Fitting a helical minibinder to the loops of pantothenate synthetase

A protein surface made largely of loops poses an awkward chemical problem. Greasy side chains lie beside charged ones, and exposed backbone groups give up their hydrogen bonds to water when a partner covers them. This site on pantothenate synthetase from Campylobacterota offered such a mixture, with prolines, aromatic rings and a methionine interspersed with acidic residues. All the structures and binding effects described here were predicted by computer, and none was measured.

The target sequence, possibly one domain of the enzyme, was: MIVARDISEFQRARALLGASVGFVPTMGALHAGHSSLIQQAKAHNEATIVSIFVNPTQFLEGEDWDAYPRQEMHDLAMCQSLGVDIVFMPTIEAMYGSDELAIMAPCKAGYVLEGATRPGHFGGMLQIVMKLLNLTRPTRAYFGKKDAQQLALIIKMVKEYFMNVKIVPCEIVRDESGLALSSRNAYLSTTQKVQALALSQSLHRASSLIEQNQLDCAILKEQILEVLQGVDRVDYAEIVNRNFEVIQTIDKNNTIILVAAYLGTTRLIDNLWV

The starting minibinder, 66 residues long, was: DIIEKYKDFTALEIYRVIFEDARKKIKEIAKEPLSEEAKLEIHNLYVQAKREAHEILDLLKAAKEQ

The two are predicted to dock like this:
């Protein structure tokens, strides 16, 4: 396993890889959700690249991004055990410049839901993903569905800029109770972890109703909100198409149902692609 | 003096400080519904924050070379 910390070192290591390359971008602090992505990249490609870059423009308030250096050894050990060929760990100085180009998120899809909570956030995310995809030049790049709006925007960027990479959406990894895996789960009490199941349960109820031919989004949203009464506060429950436009009727293979809720001060998100 | 203020900061710490200031300004203008003008202003605030953070890194690098 090669660990590359600067651009030139990475480019030399990348040049040694064959035609089929899978890429998993991360901000470190790897968990079972990330190992699932890496395992899919390994299964479908001859070589696998993982990036670890704590992007200072994407960090959420309350996350312990200062703790990353203490987790590096654990992250590298996981990548080694999973058979990753290259770990790319660029510095902030290597990835940013004082007078660089900037990407603005789409004016609608980038500023609703998560983009309304953190306006302007997605532009920074798209810019770093654009750099990483151009540096790694993978056949396939793997992203978890848990950050559905981020994933939809990355798919949009790749399509609109005619990038030669397949974006592979990967299913949300959950614990045995159905709770989506997240570093934020560490902030939940035992009681809050039980409350947090309302997010996945609301989506399961919507899925069951859709299977029974209930396609009216107003009815589905009402049912989702009923289940979400178990959380401390609902931030949103929305049903959109893949362009993040609100829809009135389920459009199969073009729909995302998204929920965001608080348990105490901890904010959790979940979604269902239909 | 910028060098004296940041001489012991990592790049990540500098970005945090500068981006926290930018996010405070963004909260003041980010009222729902966001106008198109507000979206452009928010974008420019992030561009300015990134430029400022990187200029501090460049100044620190130049100071270490003395």
């Amino acid at each position: 396993m090669i660990v590359a910390r600067d651009i030139s070192e990475f480019q030399r290591a990348r040049a040694l890889l064959g035609a089929s390359v899978g890429f998993v971008p991360t901000m470190g602090a790897l968990h079972a959700g990330h190992s699932s992505l890496i395992q899919q990249a390994k299964a479908h490609n001859e070589a696998t690249i993982v990036s670890i870059f704590v992007n200072p423009t994407q960090f959420l308030e309350g996350e312990d991004w200062d703790a990353y250096p203490r987790q590096e050894m654990h992250d590298l050990a996981m990548c080694q055990s999973l058979g990753v060929d290259i770990v790319f760990m660029p510095t902030i100085e290597a990835m940013y410049g004082s007078d660089e180009l900037a990407i603005m998120a789409p004016c609608k899809a980038g500023y609703v839901l998560e983009g309304a909570t953190r306006p302007g956030h997605f532009g920074g995310m798209l810019q770093i993903v654009m750099k990483l995809l151009n540096l790694t030049r993978p056949t396939r790049a793997y992203f978890g569905k848990k950050d559905a709006q981020q994933l939809a925007l990355i798919i949009k960027m790749v399509k609109e800029y005619f990038m030669n990479v397949k974006i592979v959406p990967c299913e949300i990894v959950r614990d045995e109770s159905g709770l989506a895996l997240s570093s934020r789960n560490a902030y939940l009490s035992t009681t809050q972890k039980v409350q947090a199941l309302a997010l996945s349960q609301s989506l399961h109820r919507a899925s069951s109703l859709i299977e029974q031919n209930q396609l009216d989004c107003a009815i589905l949203k009402e049912q989702i909100l009923e289940v979400l009464q178990g959380v401390d506060r609902v931030d949103y429950a929305e049903i959109v198409n893949r362009n993040f436009e609100v829809i009135q009727t389920i459009d199969k293979n073009n729909t995302i149902i998204l929920v965001a809720a608080y348990l105490g001060t901890t904010r959790l998100i979940d979604n269902l692609w239909v | 003096d910028i060098i004296e203020k940041y001489k012991d900061f990592t790049a990540l710490e500098i970005y945090r400080v500068i981006f926290e200031d930018a996010r405070k300004k963004i909260k003041e203008i980010a009222k729902e519904p966001l106008s198109e003008e507000a979206k452009l202003e928010i974008h420019n605030l992030y561009v300015q924050a990134k430029r400022e953070a990187h200029e501090i890194l460049d100044l620190l690098k130049a100071a270490k070379e003395q």

On the binder's second helix, Leu12 and Tyr15 rested against target Pro56 and Ile92, while Phe19 met target Thr57. The third helix ran from Lys39, beside target Cys107 and Tyr111, past Lys50, paired with target Glu100, to Leu57, beside target Glu93. Each trial applied script-chosen substitutions to the running best, initially this design.

Trial 1 combined Tyr46→Lys and His54→Phe, and the modelled interaction got far weaker. On the third helix, Tyr46 had covered target Gly120, and His54 had hydrogen bonded to the backbone of target Tyr96. Lysine lacks a flat ring and phenylalanine cannot make that bond, but the variant had no reliable placement from which to judge either loss.

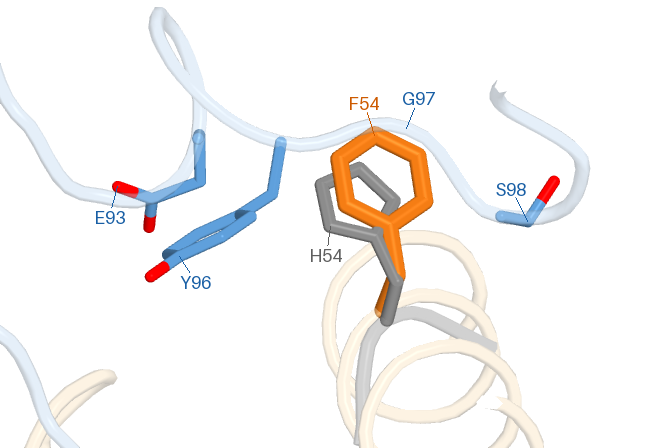
His54→Phe is shown with the old side chain gray, the new one orange, and target Glu93, Tyr96, Gly97 and Ser98 blue. Only one of the repeated predictions is pictured each time, with dashes for its possible hydrogen bonds; the text goes by what most predictions agree on, which may be fewer bonds.

Trial 2 made Tyr15→Val, Lys39→Phe, His43→Met and His54→Thr, giving a far poorer predicted binder. All the original residues had touched the target, including His43 at target Ala102 and Met104. No convincing complex emerged, so the damage could not be traced to one position.

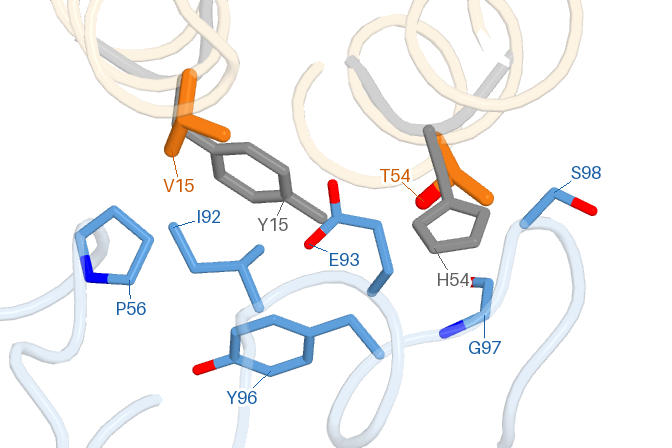
His54→Thr and Tyr15→Val are overlaid on the earlier pose, near target Pro56, Ile92 and Tyr96.

In trial 3, Leu12→Phe, Lys27→Asn, Arg51→Glu and His54→Phe had a negative predicted effect. Phe12 kept leucine's neighbours and also reached target Phe59. Glu51 gained hydrogen bonds but brought its negative charge close to target Asp99, while Phe54 lost the bond to target Tyr96. Those costs may have outweighed the added contacts.

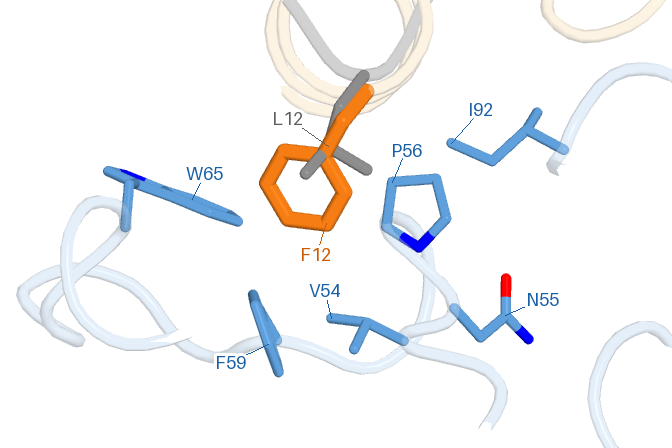
Leu12→Phe is shown among target Val54, Pro56, Phe59, Trp65 and Ile92.

Trial 4 introduced Leu34→Tyr and Leu57→Ile, and the modelled interaction got stronger. Leu34, in the loop between the second and third helices, had only grazed target Tyr111 and Pro119. Tyrosine settled against both and against target Ala116, whose backbone it hydrogen bonded. A ring tipped with a hydroxyl suits a nonpolar patch edged by exposed backbone, which plausibly helped, although Ile57, still against target Glu93, may also have contributed. Both substitutions entered the running best.

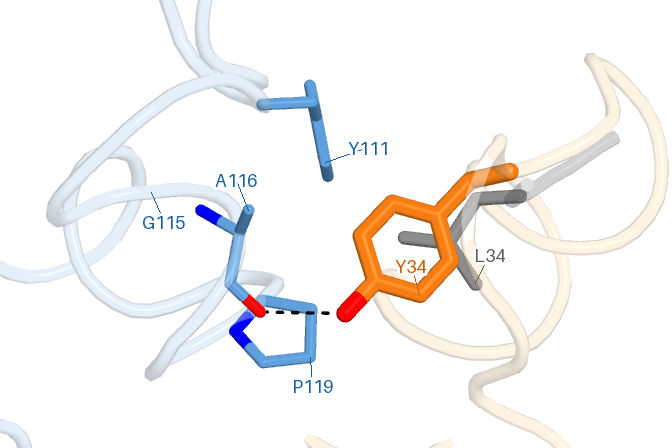
Leu34→Tyr is shown with target Tyr111, Gly115, Ala116 and Pro119.

Trial 5 tried Glu13→Asp, Glu20→Asp, Tyr46→Gln and Lys50→Thr, producing a poorer predicted binder. Binder positions 13 and 20 had no lasting contacts before or after, and Gln46 added a backbone hydrogen bond to target Gly120. The short, neutral Thr50 still touched target Tyr96 but lost the salt bridge to target Glu100, a likely cost.

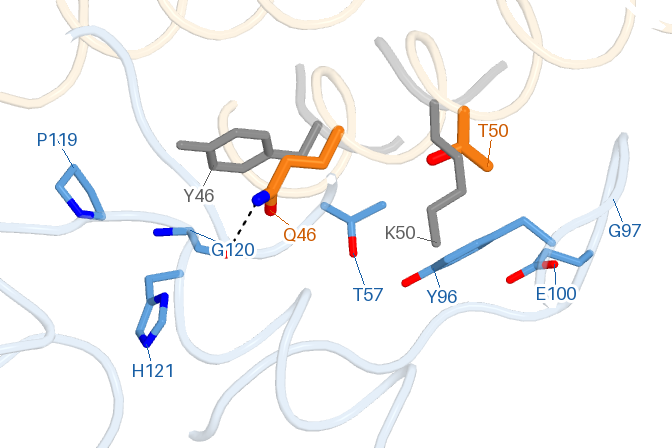
Lys50→Thr and Tyr46→Gln appear with target Tyr96, Glu100 and Gly120.

With Ala11→Leu, Lys39→Leu and Lys50→Arg in trial 6, the predicted effect was strongly negative. Arg50 kept the positive charge, yet traded the salt bridge for a hydrogen bond to the backbone of target Gly97. Leu39 gave up lysine's bond to the backbone of target Cys107. The bulkier Leu11 reached target Glu93 while neighbouring Leu12 slipped off target Pro56 and Ile92, suggesting a disturbed fit in several places.

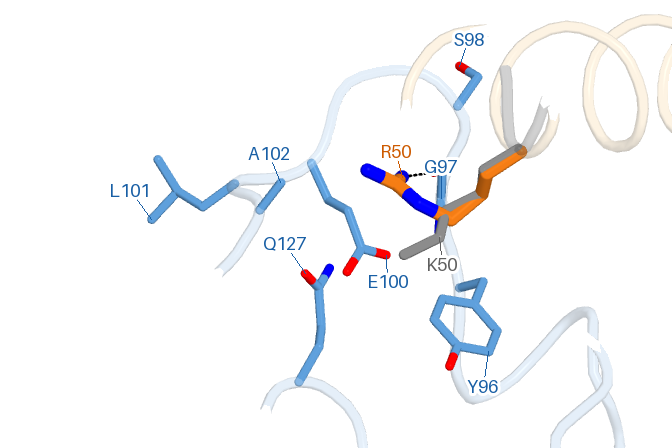
Lys50→Arg is shown beside target Tyr96, Gly97 and Glu100.

Trial 7 brought together Arg23→Ile, Glu32→Asp, Tyr46→Phe and Lys50→Glu, and the modelled interaction became much weaker. Arg23 had hydrogen bonded to the backbone of target Phe59, which an isoleucine side chain cannot do, and Glu50 would face the like charge of target Glu100. Both explanations remained tentative because the binder could not be placed with confidence.

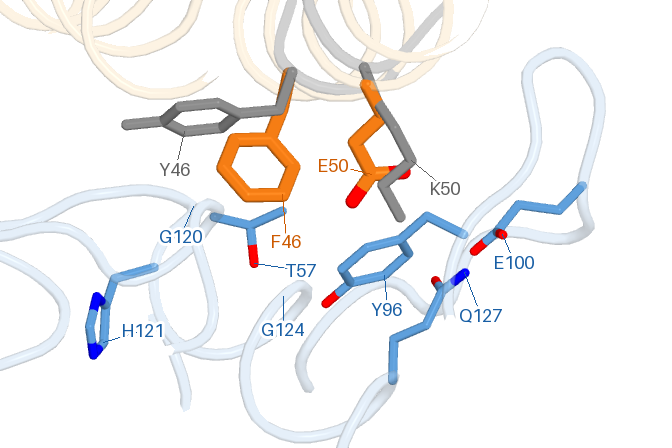
Lys50→Glu and Tyr46→Phe are overlaid on the earlier pose, near target Tyr96, Glu100 and Gly120.

Trial 8 paired Lys39→Gln with Tyr46→Phe and left the modelled interaction essentially unchanged. Glutamine preserved the backbone bond to target Cys107 and the contact with target Tyr111, while phenylalanine still covered target Gly120. Apparently neither the lysine's charge nor the tyrosine's hydroxyl was essential. The trial 4 design remained the running best.

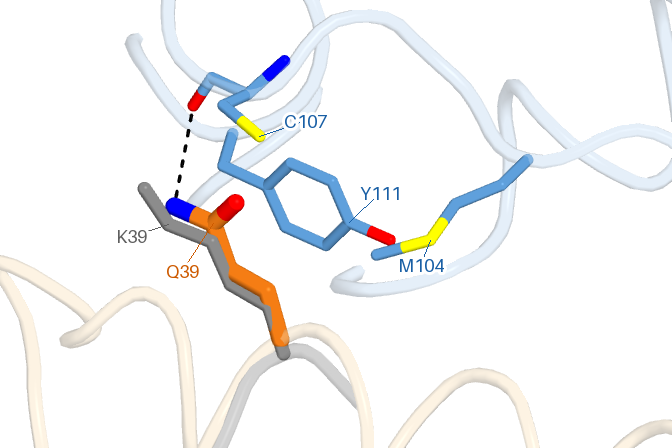
Lys39→Gln is shown with target Met104, Cys107 and Tyr111.

In trial 9, Glu13→Ile and Phe19→Ala made a much poorer predicted binder. On the second helix, Glu13 had lacked a steady partner, whereas Phe19 had leaned on target Thr57. Cutting that ring back to a methyl group was the likelier cause, though no dependable bound structure was available to support this.

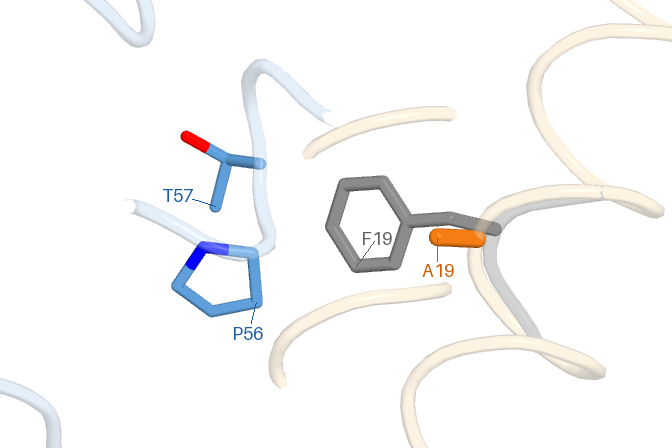
Phe19→Ala is overlaid on the earlier pose, beside target Pro56 and Thr57.

Trial 10 tested Glu32→Asp, Tyr34→Phe, Lys39→Ala and Ile57→Leu, with a negative predicted effect. Lacking the hydroxyl, Phe34 lost the bond to target Ala116 and shifted from its old patch to target Val112. The shorter Asp32 also let go of target Ala116, Ala39 lost its backbone hydrogen bond, and Leu57 only brushed target Glu93. A looser grip by the binder's loop was one plausible cause.

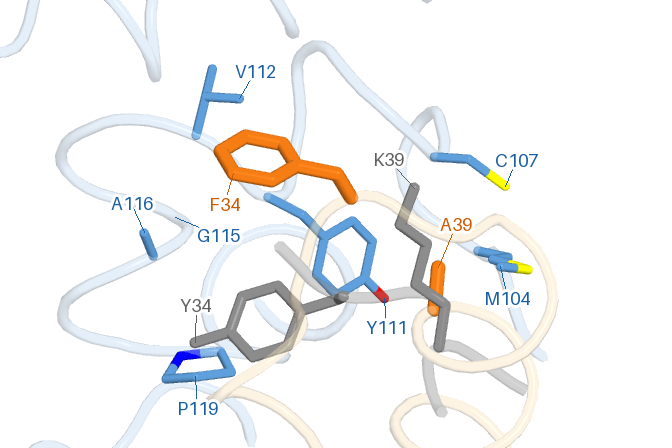
Tyr34→Phe and Lys39→Ala appear with target Cys107, Tyr111, Val112, Ala116 and Pro119.

Trial 11 made Phe19→Glu, Lys27→Arg, Lys39→Arg and His54→Gln, and the modelled interaction weakened sharply. A charge replaced the ring that had met target Thr57, and a flexible amide replaced the histidine beside target Tyr96, Gly97 and Ser98. Either could have hurt, but the variant's position on the target was uncertain.

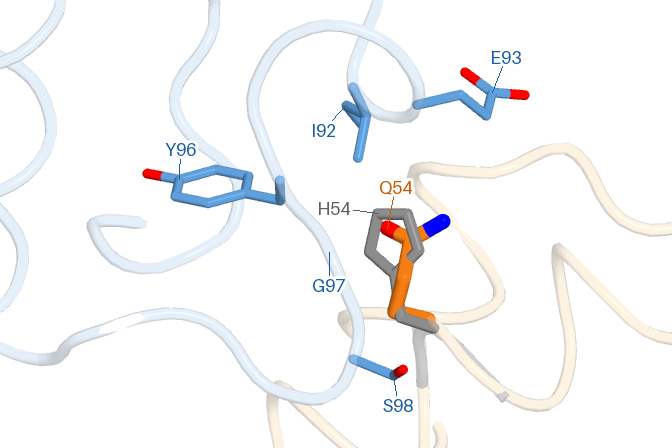
His54→Gln is overlaid on the earlier pose, near target Glu93, Tyr96, Gly97 and Ser98.

For trial 12, Phe19→Ser, Lys39→Gln, Tyr46→Thr and Asp58→Glu yielded a far poorer predicted binder. Gln39 kept lysine's contacts, and Glu58 lost only a glancing one. Ser19 and Thr46, however, no longer held target Thr57 and Gly120, respectively. Small polar side chains seemed unable to span the gaps that the rings had filled.

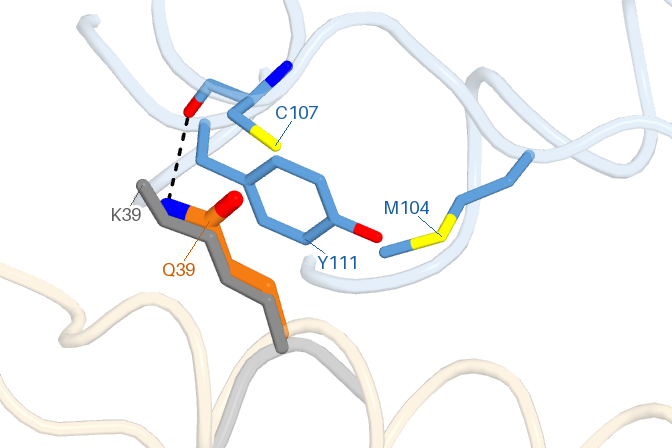
Lys39→Gln appears beside target Met104, Cys107 and Tyr111.

Trial 13 combined Lys39→Gln, Tyr46→Phe, Val47→Leu and Ala53→Val, giving a better predicted binder. The first pair had been neutral in trial 8, which pointed to the added pair on the third helix. Their own contacts did not explain the gain: position 47 still only skimmed target Ala102, and position 53 had no stable partner. Elsewhere, Leu12 regained target Val54 and His43 lost target Ala102, so the helices may have settled differently. All four substitutions were carried forward.

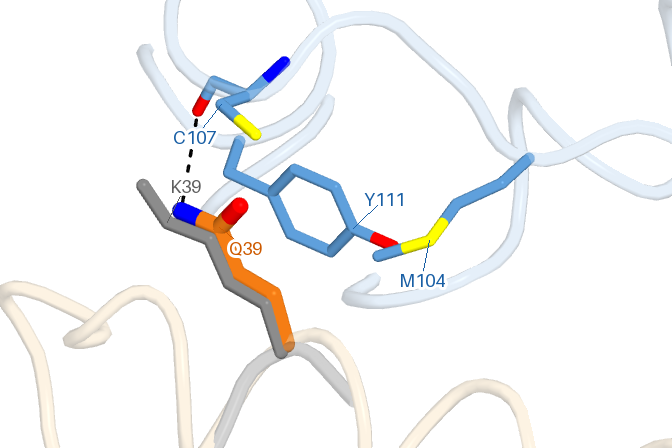
Target Met104, Cys107 and Tyr111 are drawn around Lys39→Gln.

In trial 14, Ala11→Tyr, Tyr15→His, Arg16→Tyr and Arg23→His had a large negative predicted effect. These second-helix positions had met target Ile92, Pro56, Trp65 and the backbone of target Phe59. Tyr11 may have been too bulky, or His23 too short, but no trustworthy arrangement emerged to distinguish the possibilities.

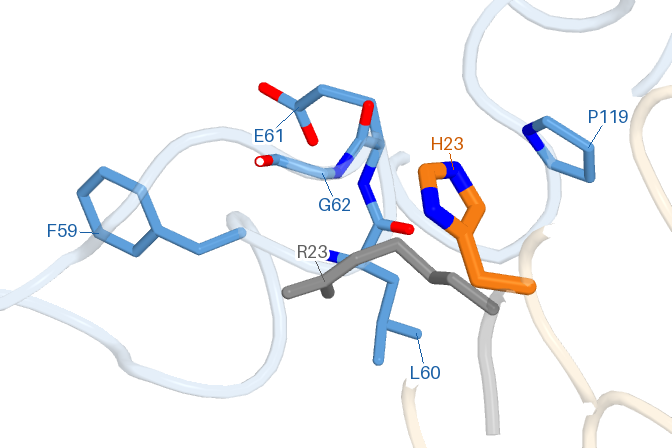
Arg23→His is shown near target Phe59, Leu60 and Glu61.

Trial 15 introduced Arg16→Pro and Lys50→Leu, and the modelled interaction got far weaker. Arg16 had lain against target Trp65, and proline tends to disrupt a helix. Leucine could not replace lysine's salt bridge to target Glu100. With the binding geometry unresolved, both remained suspects.

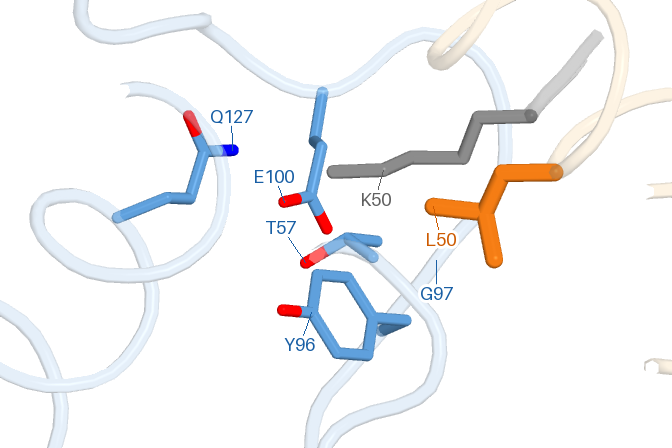
Lys50→Leu appears with target Tyr96, Glu100 and Gln127.

Trial 16 tried Ile26→Met, Gln39→Asn and Ile57→Asp, and the result was a much poorer predicted binder. Asparagine may have been too short to reproduce glutamine's fit against target Cys107 and Tyr111, while Asp57 would put an acid near target Glu93. No well-defined complex was predicted, so these ideas rested on the earlier structure.

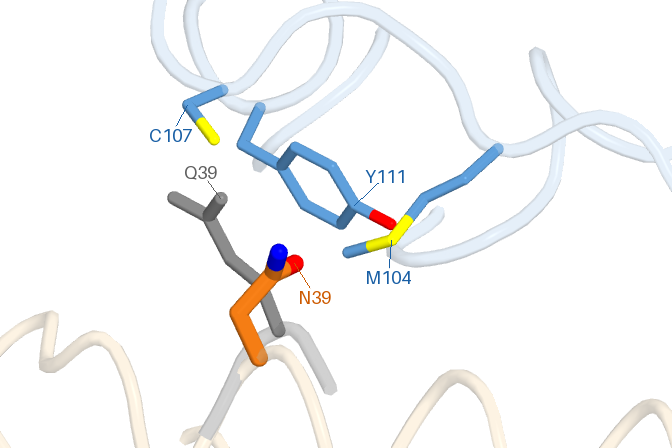
Gln39→Asn is overlaid on the earlier pose, beside target Met104, Cys107 and Tyr111.

In trial 17, Thr10→Ser, Ala38→Asp and Gln39→Val had a positive predicted effect. Valine gave up the backbone bond to target Cys107 but nestled against target Met104, Cys107 and Tyr111, while binder Ile26 gained target Pro119 and binder Ile42 gained target Tyr111. A compact hydrophobic fit may have repaid the lost bond. Positions 10 and 38 made no persistent contact before or after, though indirect effects could not be excluded. All three substitutions were kept.

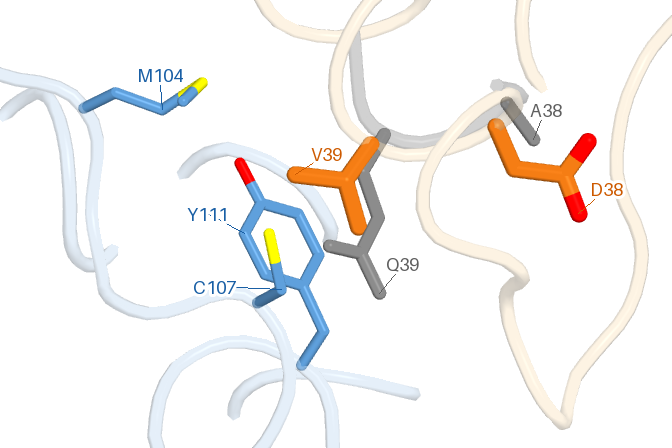
Gln39→Val and Ala38→Asp are shown with target Met104, Cys107 and Tyr111.

The trial 17 design was the best overall and a far better predicted binder than the start, with a confidently modelled interface. It carried Thr10→Ser, Leu34→Tyr, Ala38→Asp, Lys39→Val, Tyr46→Phe, Val47→Leu, Ala53→Val and Leu57→Ile.

Its sequence was: DIIEKYKDFSALEIYRVIFEDARKKIKEIAKEPYSEEDVLEIHNLFLQAKREVHEIIDLLKAAKEQ

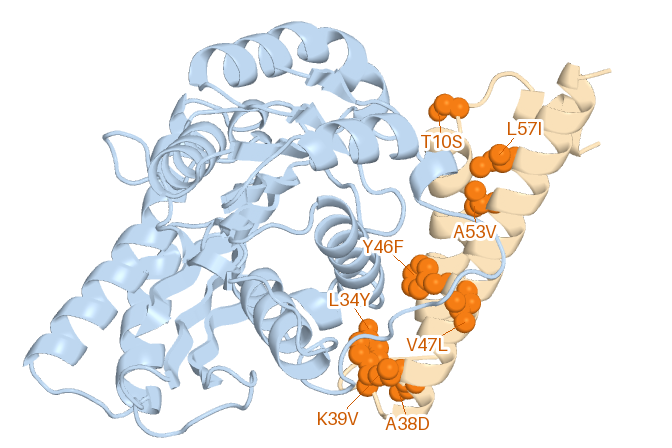
The final complex is shown with the target pale blue, the binder pale orange, and side chains that differ from the start as orange spheres.

Against this target, the predictions favored broad hydrophobic contact secured by well-placed polar groups. On the binder's second helix, that meant a small Ala11 with Leu12 and Tyr15 at the patch around target Pro56 and Ile92, and a ring at position 19 against target Thr57. In the binder's loop, they favored Tyr34, whose ring met target Tyr111 and Pro119 and whose hydroxyl could reach the backbone of target Ala116. On the third helix, they favored compact Val39 by target Met104 and Cys107, with lysine or glutamine also workable, an aromatic residue at 46 over target Gly120, Lys50 opposite target Glu100, and His54 beside target Tyr96.

The predictions disfavored designs that removed the rings at binder positions 19 or 46, replaced Lys50 or His54, put proline in the second helix, or brought acids near target Glu93, Asp99 or Glu100. Because substitutions always came in groups, these preferences were inferences, best supported where the same pattern recurred across trials.